The target is a hemerythrin from Nautiliaceae, or possibly one domain of it. The binder is an antibody Fv, numbered sequentially along each chain.

Target sequence: MELNQVAFEPMNEVHNREAEILEKLLQAIEHKEPLEEVYEEFVKDVENHFSFEQELMEKYNFFAKMPHKMEHDKILNELYELRNDLNNYEKMEKYFKEHFIPWLHNHIATMDTVTAGFFNMVGATTN

Starting design: VH: EVKLLESGPGLVQPSQTLSLTCTVSGFSLTDYIVSWVRQPPGKGLEWIAAITQNGRSRYNSALKSRLSINRDTSKSQVFLKMNSLQTEDTAIYFCTRIDESMTFDYWGPGTMVTVSS VL: DIQMTQSPPSLSASLGDKVTITCQASQDLLSQVAWYQQKPGKAPRQLIRYASTLMLGTPSRFSGSGSGRDFSFSISNVASEDIASYYCLQSYDLFTFGAGTKLEIK

A model of the two together, with the target as the first chain:
């Protein structure tokens, strides 16, 4: 799974790691493997991804940090609710294929692209 | 109401230094990026410089060696200096605000700078 | 540095025509392109952000499309008030304007 690259490379690194873990999860769903371990690995990765971006947005006073965080929180809440459905492979496949993956592509192409441009403009560092 | 207003010398001679001031109102310089864009007569738009909410200066790479952008947040003013002026620097100079979409949402009316001997 | 190649440099159209202006980027910009209108003697006005999203107050006869490297801007039902120069802007990393397109009405 290839994700679009943004202008701030630390974000690309976090996105690429998420894509790798998402591929593992999608393979497990497709082959109807037990999902508990790979799903929690994925949720933890998403939490780290969102914390990384939100901490930088706060540190550098990004004007649109609240709408960005609200989208992140909505996705996390959806992932937390899906913990109740780890044996429902049809629901899991539909959620990721028809909702999460399209959302991720659009979120990177819009909110993350703008945020990455801002981080480069202000000279953001990951320290 | 967001406003930006440029002021400058009008006519300057080659080799001199251009000094421009942008006075802003309706927003704080610590919340928005302010930028300069120029337009030579009959030609297109060229971004030249910006100063960020945290005071970092950014420049068009072709002009960077001649430019300095600074601000006084308490006076709501942004300053642009350009050294070693040439006739090719003749242009309307616009002060602009950069919004959360990283695009120019508000523009001043511009100030004409003519570089002529 | 990111380059933006805008074409054509000028257009002549009749009232009611559809016109299309293109910009090609030197690299993938995703959707981080804006379109500006500048009427003679005035400061530019932003019409479109994110390649295709109309700014508030932009008439629906204006549209934008594209992603990646190739972007288009169109005016349907061209009207006399559309006499202006039009510019694309990339803001993916810093800022680069296209060279502009001057629209004339016959």

The site combines a largely helical stretch from Ala109 to Gly123 with loop residues Asn4 to Ala7, Asn61 and Phe63. All structures and binding outcomes are predictions, with no measured affinities behind them. Each step mutates the best design so far, called the parent, and is compared with it.

The first step is light-chain Tyr92Ser. The tyrosine hydrogen-bonds to the backbone of target Gln5, Val6 and Ala7 and rests against Val6, Ala7 and Thr113. The prediction is a loss in affinity. Serine only grazes target Ala7 and Gly117, and is probably too short to reach the backbone that tyrosine binds.

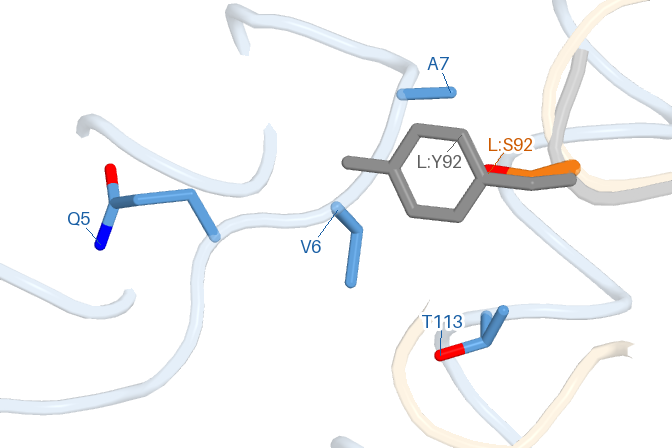
Light-chain Tyr92Ser beside target Gln5, Val6, Ala7 and Thr113, with the old side chain gray, the new one orange and target residues blue. Only one of the repeated predictions is pictured each time, with dashes for its possible hydrogen bonds; some don't hold up in repeat predictions, and the text doesn't count them.

Light-chain Leu30Val shortens a side chain that lies against target Asn4, Ala109 and Thr113. With it, the binder is predicted to hold the target more firmly, and this variant becomes the parent. Valine keeps Asn4 and Ala109 and gives up Thr113. It may fit the space more comfortably, though no new contact explains the gain.

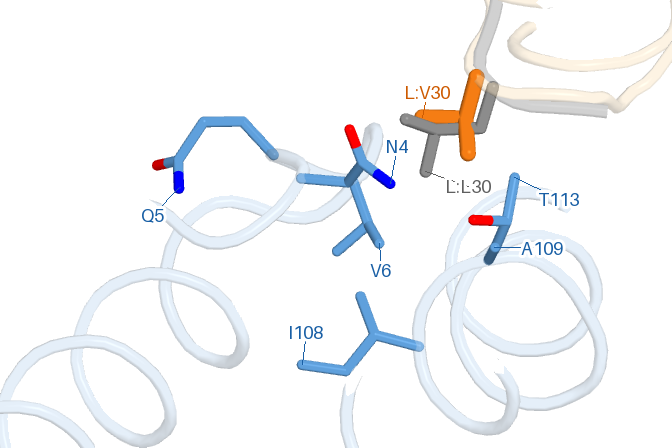
Light-chain Leu30Val near target Asn4, Ala109 and Thr113.

The next step pairs heavy-chain Ser101Thr with light-chain Met55Leu. The serine brushes target Val114, and the methionine has no lasting contact. Computed binding stays about level. Both replacements remain just as peripheral, which probably explains the indifference.

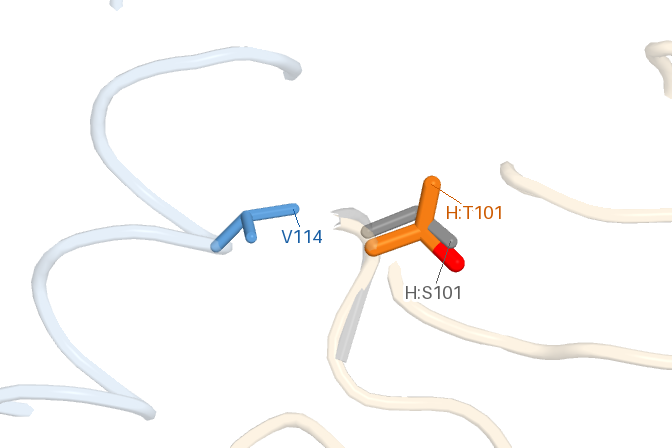
Heavy-chain Ser101Thr near target Val114.

Heavy-chain Tyr32His and Ile33Val alter residues that touch target Phe63 and Phe118, respectively. For this variant, predicted binding persists essentially unchanged. Histidine still meets Phe63, while valine shifts to target Met121, which light-chain Leu94 releases. The contacts appear to be redistributed without net benefit.

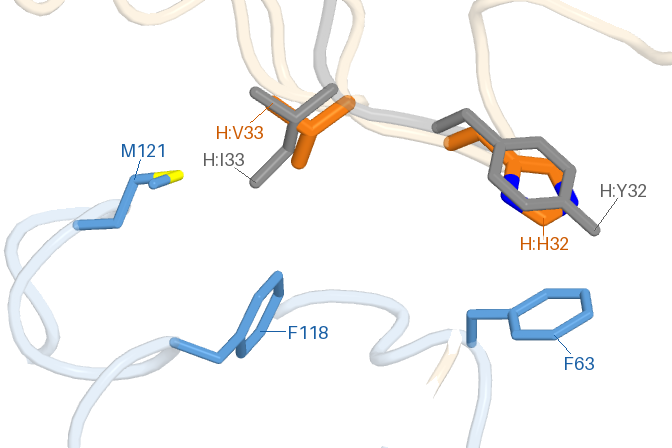
Heavy-chain Tyr32His and Ile33Val with target Phe63, Phe118 and Met121.

Heavy-chain Asp99Phe is combined with light-chain Asp93Ala. Asp99 has no stable contact, and Asp93 skims target Ala7 and Asn120. Bearing both mutations, the binder is expected to bind more strongly, and both are carried forward. Phe99 packs against target Phe63, as heavy-chain Met102 now does, while heavy-chain Glu100 leaves it. Light-chain Tyr50 gains target Thr110, and Ala93 only grazes Ala7. Nonpolar neighbors plausibly suit the Phe63 ring, but neither mutation is tested alone.

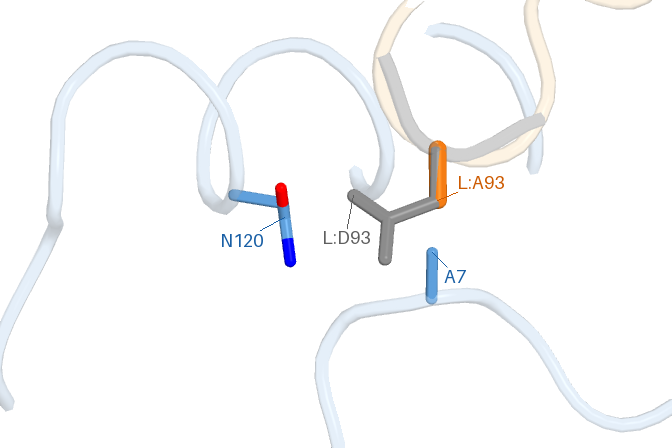
Light-chain Asp93Ala near target Ala7 and Asn120.

Light-chain Ala93Glu puts an acid back at the position skimming target Ala7. With it in place, the modelled binder engages the target about as well as the parent. Glutamate touches and hydrogen-bonds to target Asn120, but the bond may only repay the cost of displacing water from these polar groups.

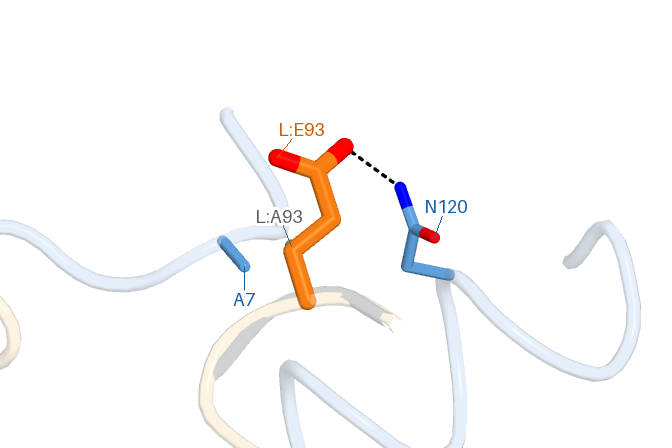
Light-chain Ala93Glu near target Ala7 and Asn120.

Light-chain Val30Gly removes the side chain touching target Asn4 and Ala109. The predicted result is lower affinity. Glycine makes no persistent contact and may loosen the loop. Since valine also outperforms leucine, this position seems to suit a compact nonpolar group.

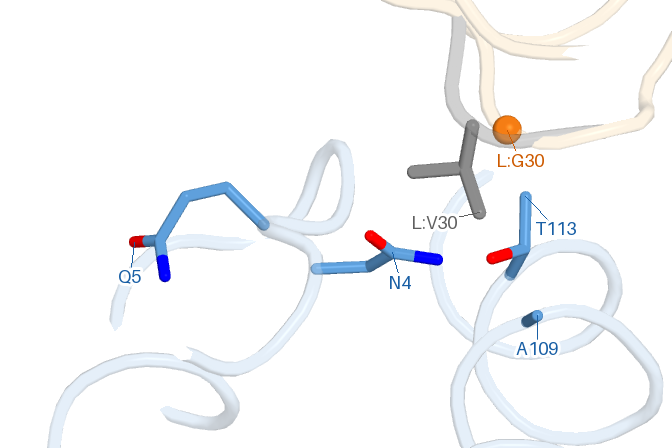
Light-chain Val30Gly near target Asn4, Gln5, Ala109 and Thr113.

Heavy-chain Arg56Met accompanies light-chain Gln32Trp. The arginine lies along target Val122 and Gly123, and the glutamine against Thr113. With this pair, the binder is predicted to hold the target far less firmly. No reliable bound arrangement emerges, so contacts cannot explain the loss. Crowding by tryptophan, removal of the arginine, or both could be responsible.

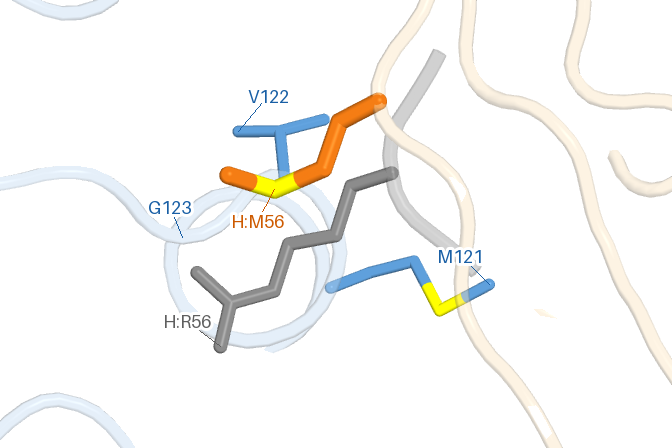
Heavy-chain Arg56Met near target Met121, Val122 and Gly123.

Heavy-chain Met102Val is made with light-chain Leu94Tyr. The methionine spans target Phe63, Val114, Phe118 and Met121, and the leucine touches Met121. Computed binding drops sharply. Tyrosine keeps Met121, but valine reaches only Val114. Heavy-chain Asp31 and Gln53 also lose hydrogen bonds to target Asn61, and heavy-chain Ile33 trades Phe118 for Met121. Valine probably underfills the hydrophobic patch, although the tyrosine may share the blame.

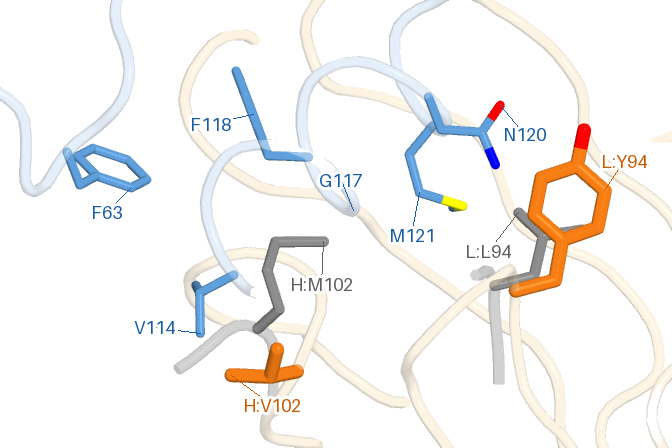
Heavy-chain Met102Val and light-chain Leu94Tyr with target Phe63, Val114, Phe118 and Met121.

Light-chain Leu29Ala and Ala93Gln change residues that lightly touch target Thr113 and Ala7, respectively. For this variant, predicted binding is much the same. Ala29 has no steady contact, glutamine grazes Ala7 and Asn120, and target Met121 exchanges light-chain Leu94 for heavy-chain Ile33. Both mutated positions appear marginal to the interface.

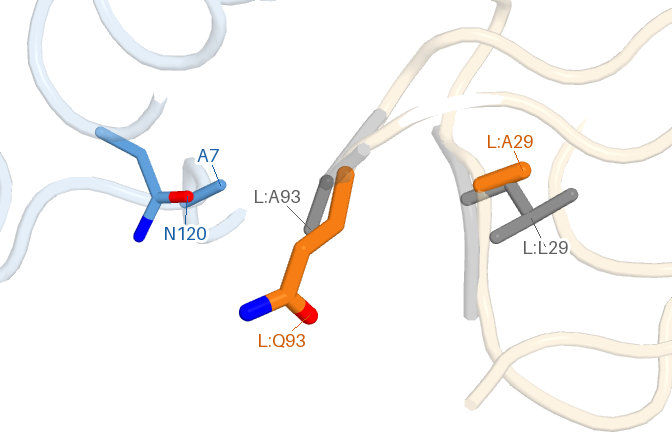
Light-chain Leu29Ala and Ala93Gln, with target Ala7 and Asn120.

Heavy-chain Phe99Met and light-chain Phe95Ser replace rings resting on target Phe63 and Met121, respectively. Bearing both, the binder is expected to bind with similar strength. Methionine only brushes Phe63, and serine makes no lasting contact. Heavy-chain Tyr32 takes up packing against Phe63 and may compensate, so neither replaced ring looks indispensable.

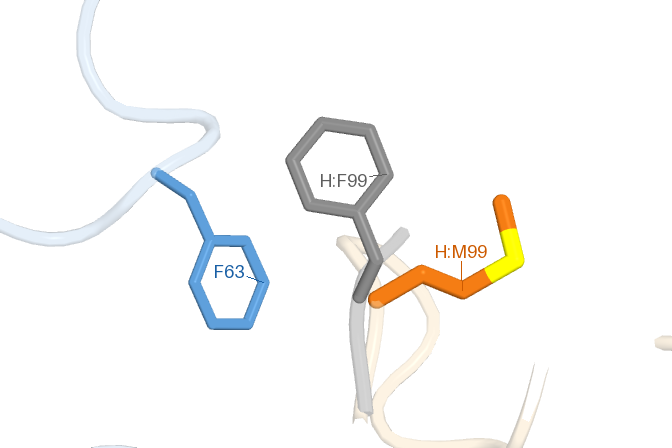
Heavy-chain Phe99Met near target Phe63.

Heavy-chain Phe99Arg is paired with light-chain Tyr92Ile. The phenylalanine contacts target Phe63, while the tyrosine bonds to the Gln5 and Val6 backbone and touches Val6, Ala7 and Thr113. With these in place, the modelled binder engages the target far worse than the parent. Arginine merely grazes Phe63, and isoleucine retains only Thr113, though heavy-chain Tyr32 again meets Phe63. Losing the tyrosine's hydrogen bonds probably matters, as with serine earlier, and the new charge may add to the cost.

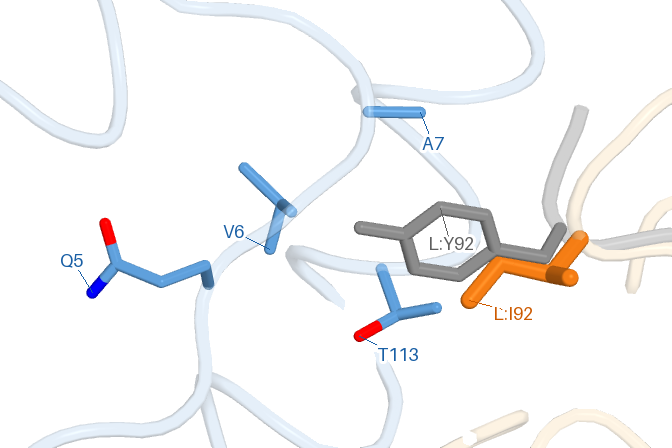
Light-chain Tyr92Ile beside target Gln5, Val6, Ala7 and Thr113.

Light-chain Met55Leu is then made alone, at a position without steady target contact. The prediction is no real difference in affinity. Leucine also stays clear of the target, consistent with the earlier paired result.

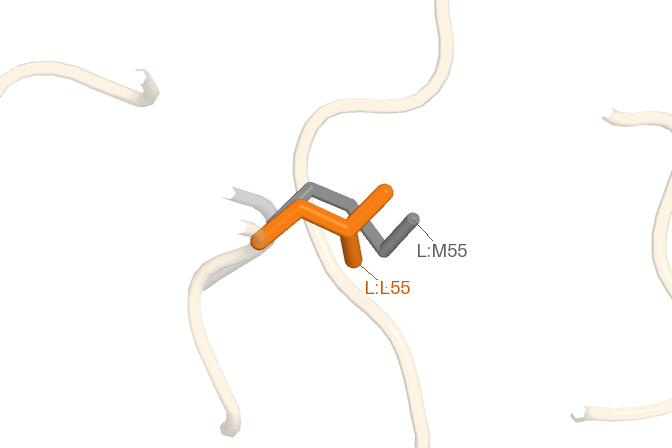
Light-chain Met55Leu, with no target residue close enough to be drawn.

Light-chain Tyr50Trp enlarges a ring that sits against target Thr110 and Val114. With it, the binder is predicted to hold the target about as firmly. Tryptophan keeps Val114 but loses Thr110, suggesting that extra aromatic surface finds little use here.

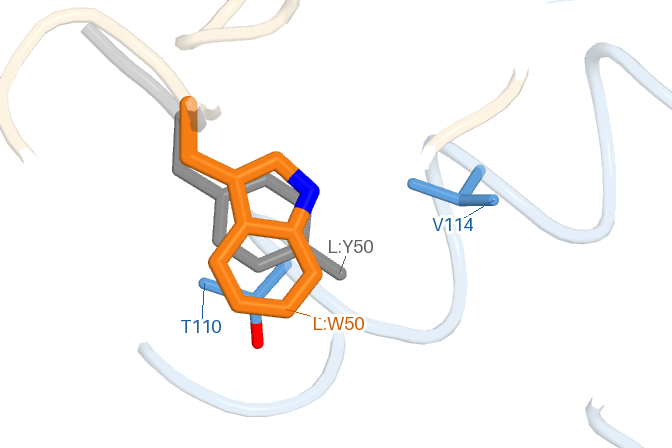
Light-chain Tyr50Trp near target Thr110 and Val114.

Heavy-chain Thr52Arg replaces a small residue nestled against target Met121 and Val122. Computed binding falls steeply, and the complex has no dependable predicted arrangement. A long, charged side chain probably cannot fit against these nonpolar residues.

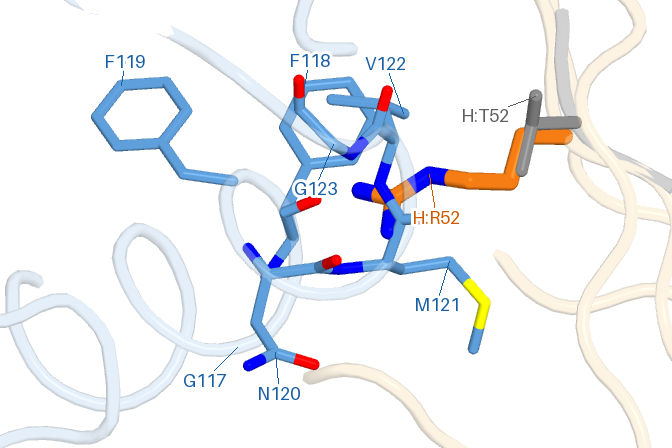
Heavy-chain Thr52Arg laid onto the parent's pose, near target Gly117 to Gly123.

Light-chain Tyr50Leu returns to the ring contacting target Thr110 and Val114. For this variant, predicted binding improves, and it becomes the parent. Leucine keeps both contacts, and light-chain Ser31 gains a hydrogen bond to the target Ala109 backbone, while light-chain Tyr92 leaves Thr113. A side chain smaller than tyrosine or tryptophan may let the light chain settle closer to the helix.

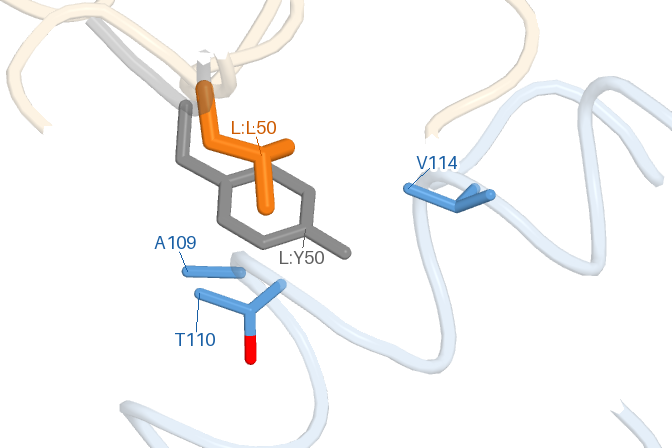
Light-chain Tyr50Leu near target Ala109, Thr110 and Val114.

Heavy-chain Asp31Gln alters a residue that hydrogen-bonds to target Asn61. Bearing this mutation, the binder is expected to bind with roughly unchanged strength. Glutamine only brushes Asn61, and the backbone of heavy-chain Thr30 loses its bond to that residue too. These bonds may contribute little beyond what water supplies.

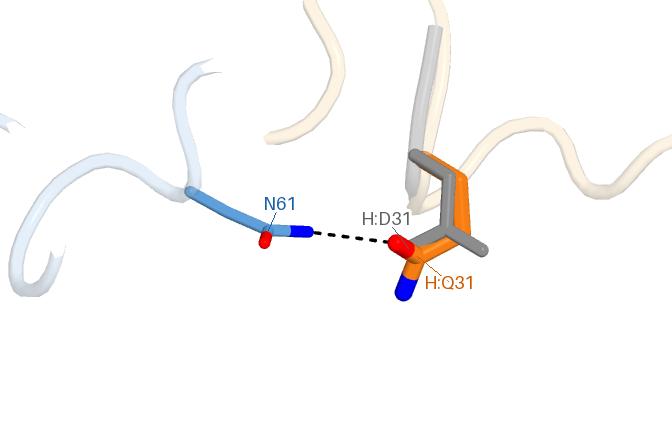
Heavy-chain Asp31Gln near target Asn61.

The best design overall carries heavy-chain Asp99Phe and light-chain Leu30Val, Tyr50Leu and Asp93Ala. Its interface is modelled with confidence, and it is predicted to bind far better than the starting design.

Final design: VH: EVKLLESGPGLVQPSQTLSLTCTVSGFSLTDYIVSWVRQPPGKGLEWIAAITQNGRSRYNSALKSRLSINRDTSKSQVFLKMNSLQTEDTAIYFCTRIFESMTFDYWGPGTMVTVSS VL: DIQMTQSPPSLSASLGDKVTITCQASQDLVSQVAWYQQKPGKAPRQLIRLASTLMLGTPSRFSGSGSGRDFSFSISNVASEDIASYYCLQSYALFTFGAGTKLEIK

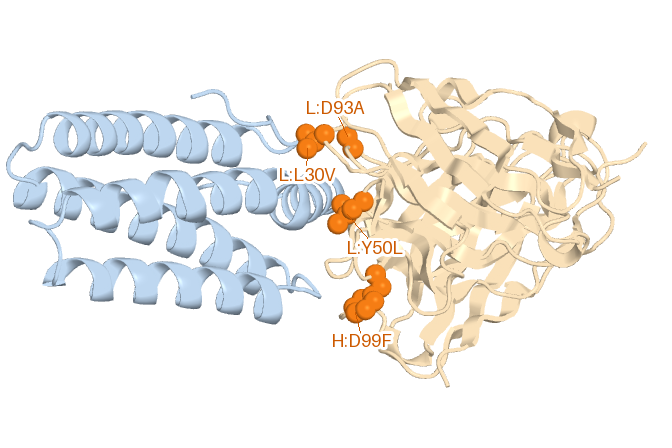
The final complex, with the target pale blue, the binder pale orange and side chains that differ from the start as orange spheres.

The predictions favor nonpolar coverage of target Phe63, Val114, Phe118 and Met121, with a long, flexible methionine at heavy-chain 102 and phenylalanine or methionine at heavy-chain 99, although that evidence comes from paired mutations. Around target Met121 and Val122, they favor a small residue such as threonine at heavy-chain 52, while heavy-chain Asn54 and Arg58 bond to the target backbone, their roles untested. On the light chain, they favor tyrosine at 92 to reach the target Gln5 and Val6 backbone, and modest aliphatic side chains along the helix, with valine at 30 and leucine at 50.

The predictions disfavor serine at light-chain 92, glycine at light-chain 30 and arginine at heavy-chain 52. They also warn against the pairs heavy-chain Arg56Met with light-chain Gln32Trp, heavy-chain Met102Val with light-chain Leu94Tyr, and heavy-chain Phe99Arg with light-chain Tyr92Ile. Side-chain hydrogen bonds to target Asn61 and Asn120 appear to count for less than a close, uncrowded fit.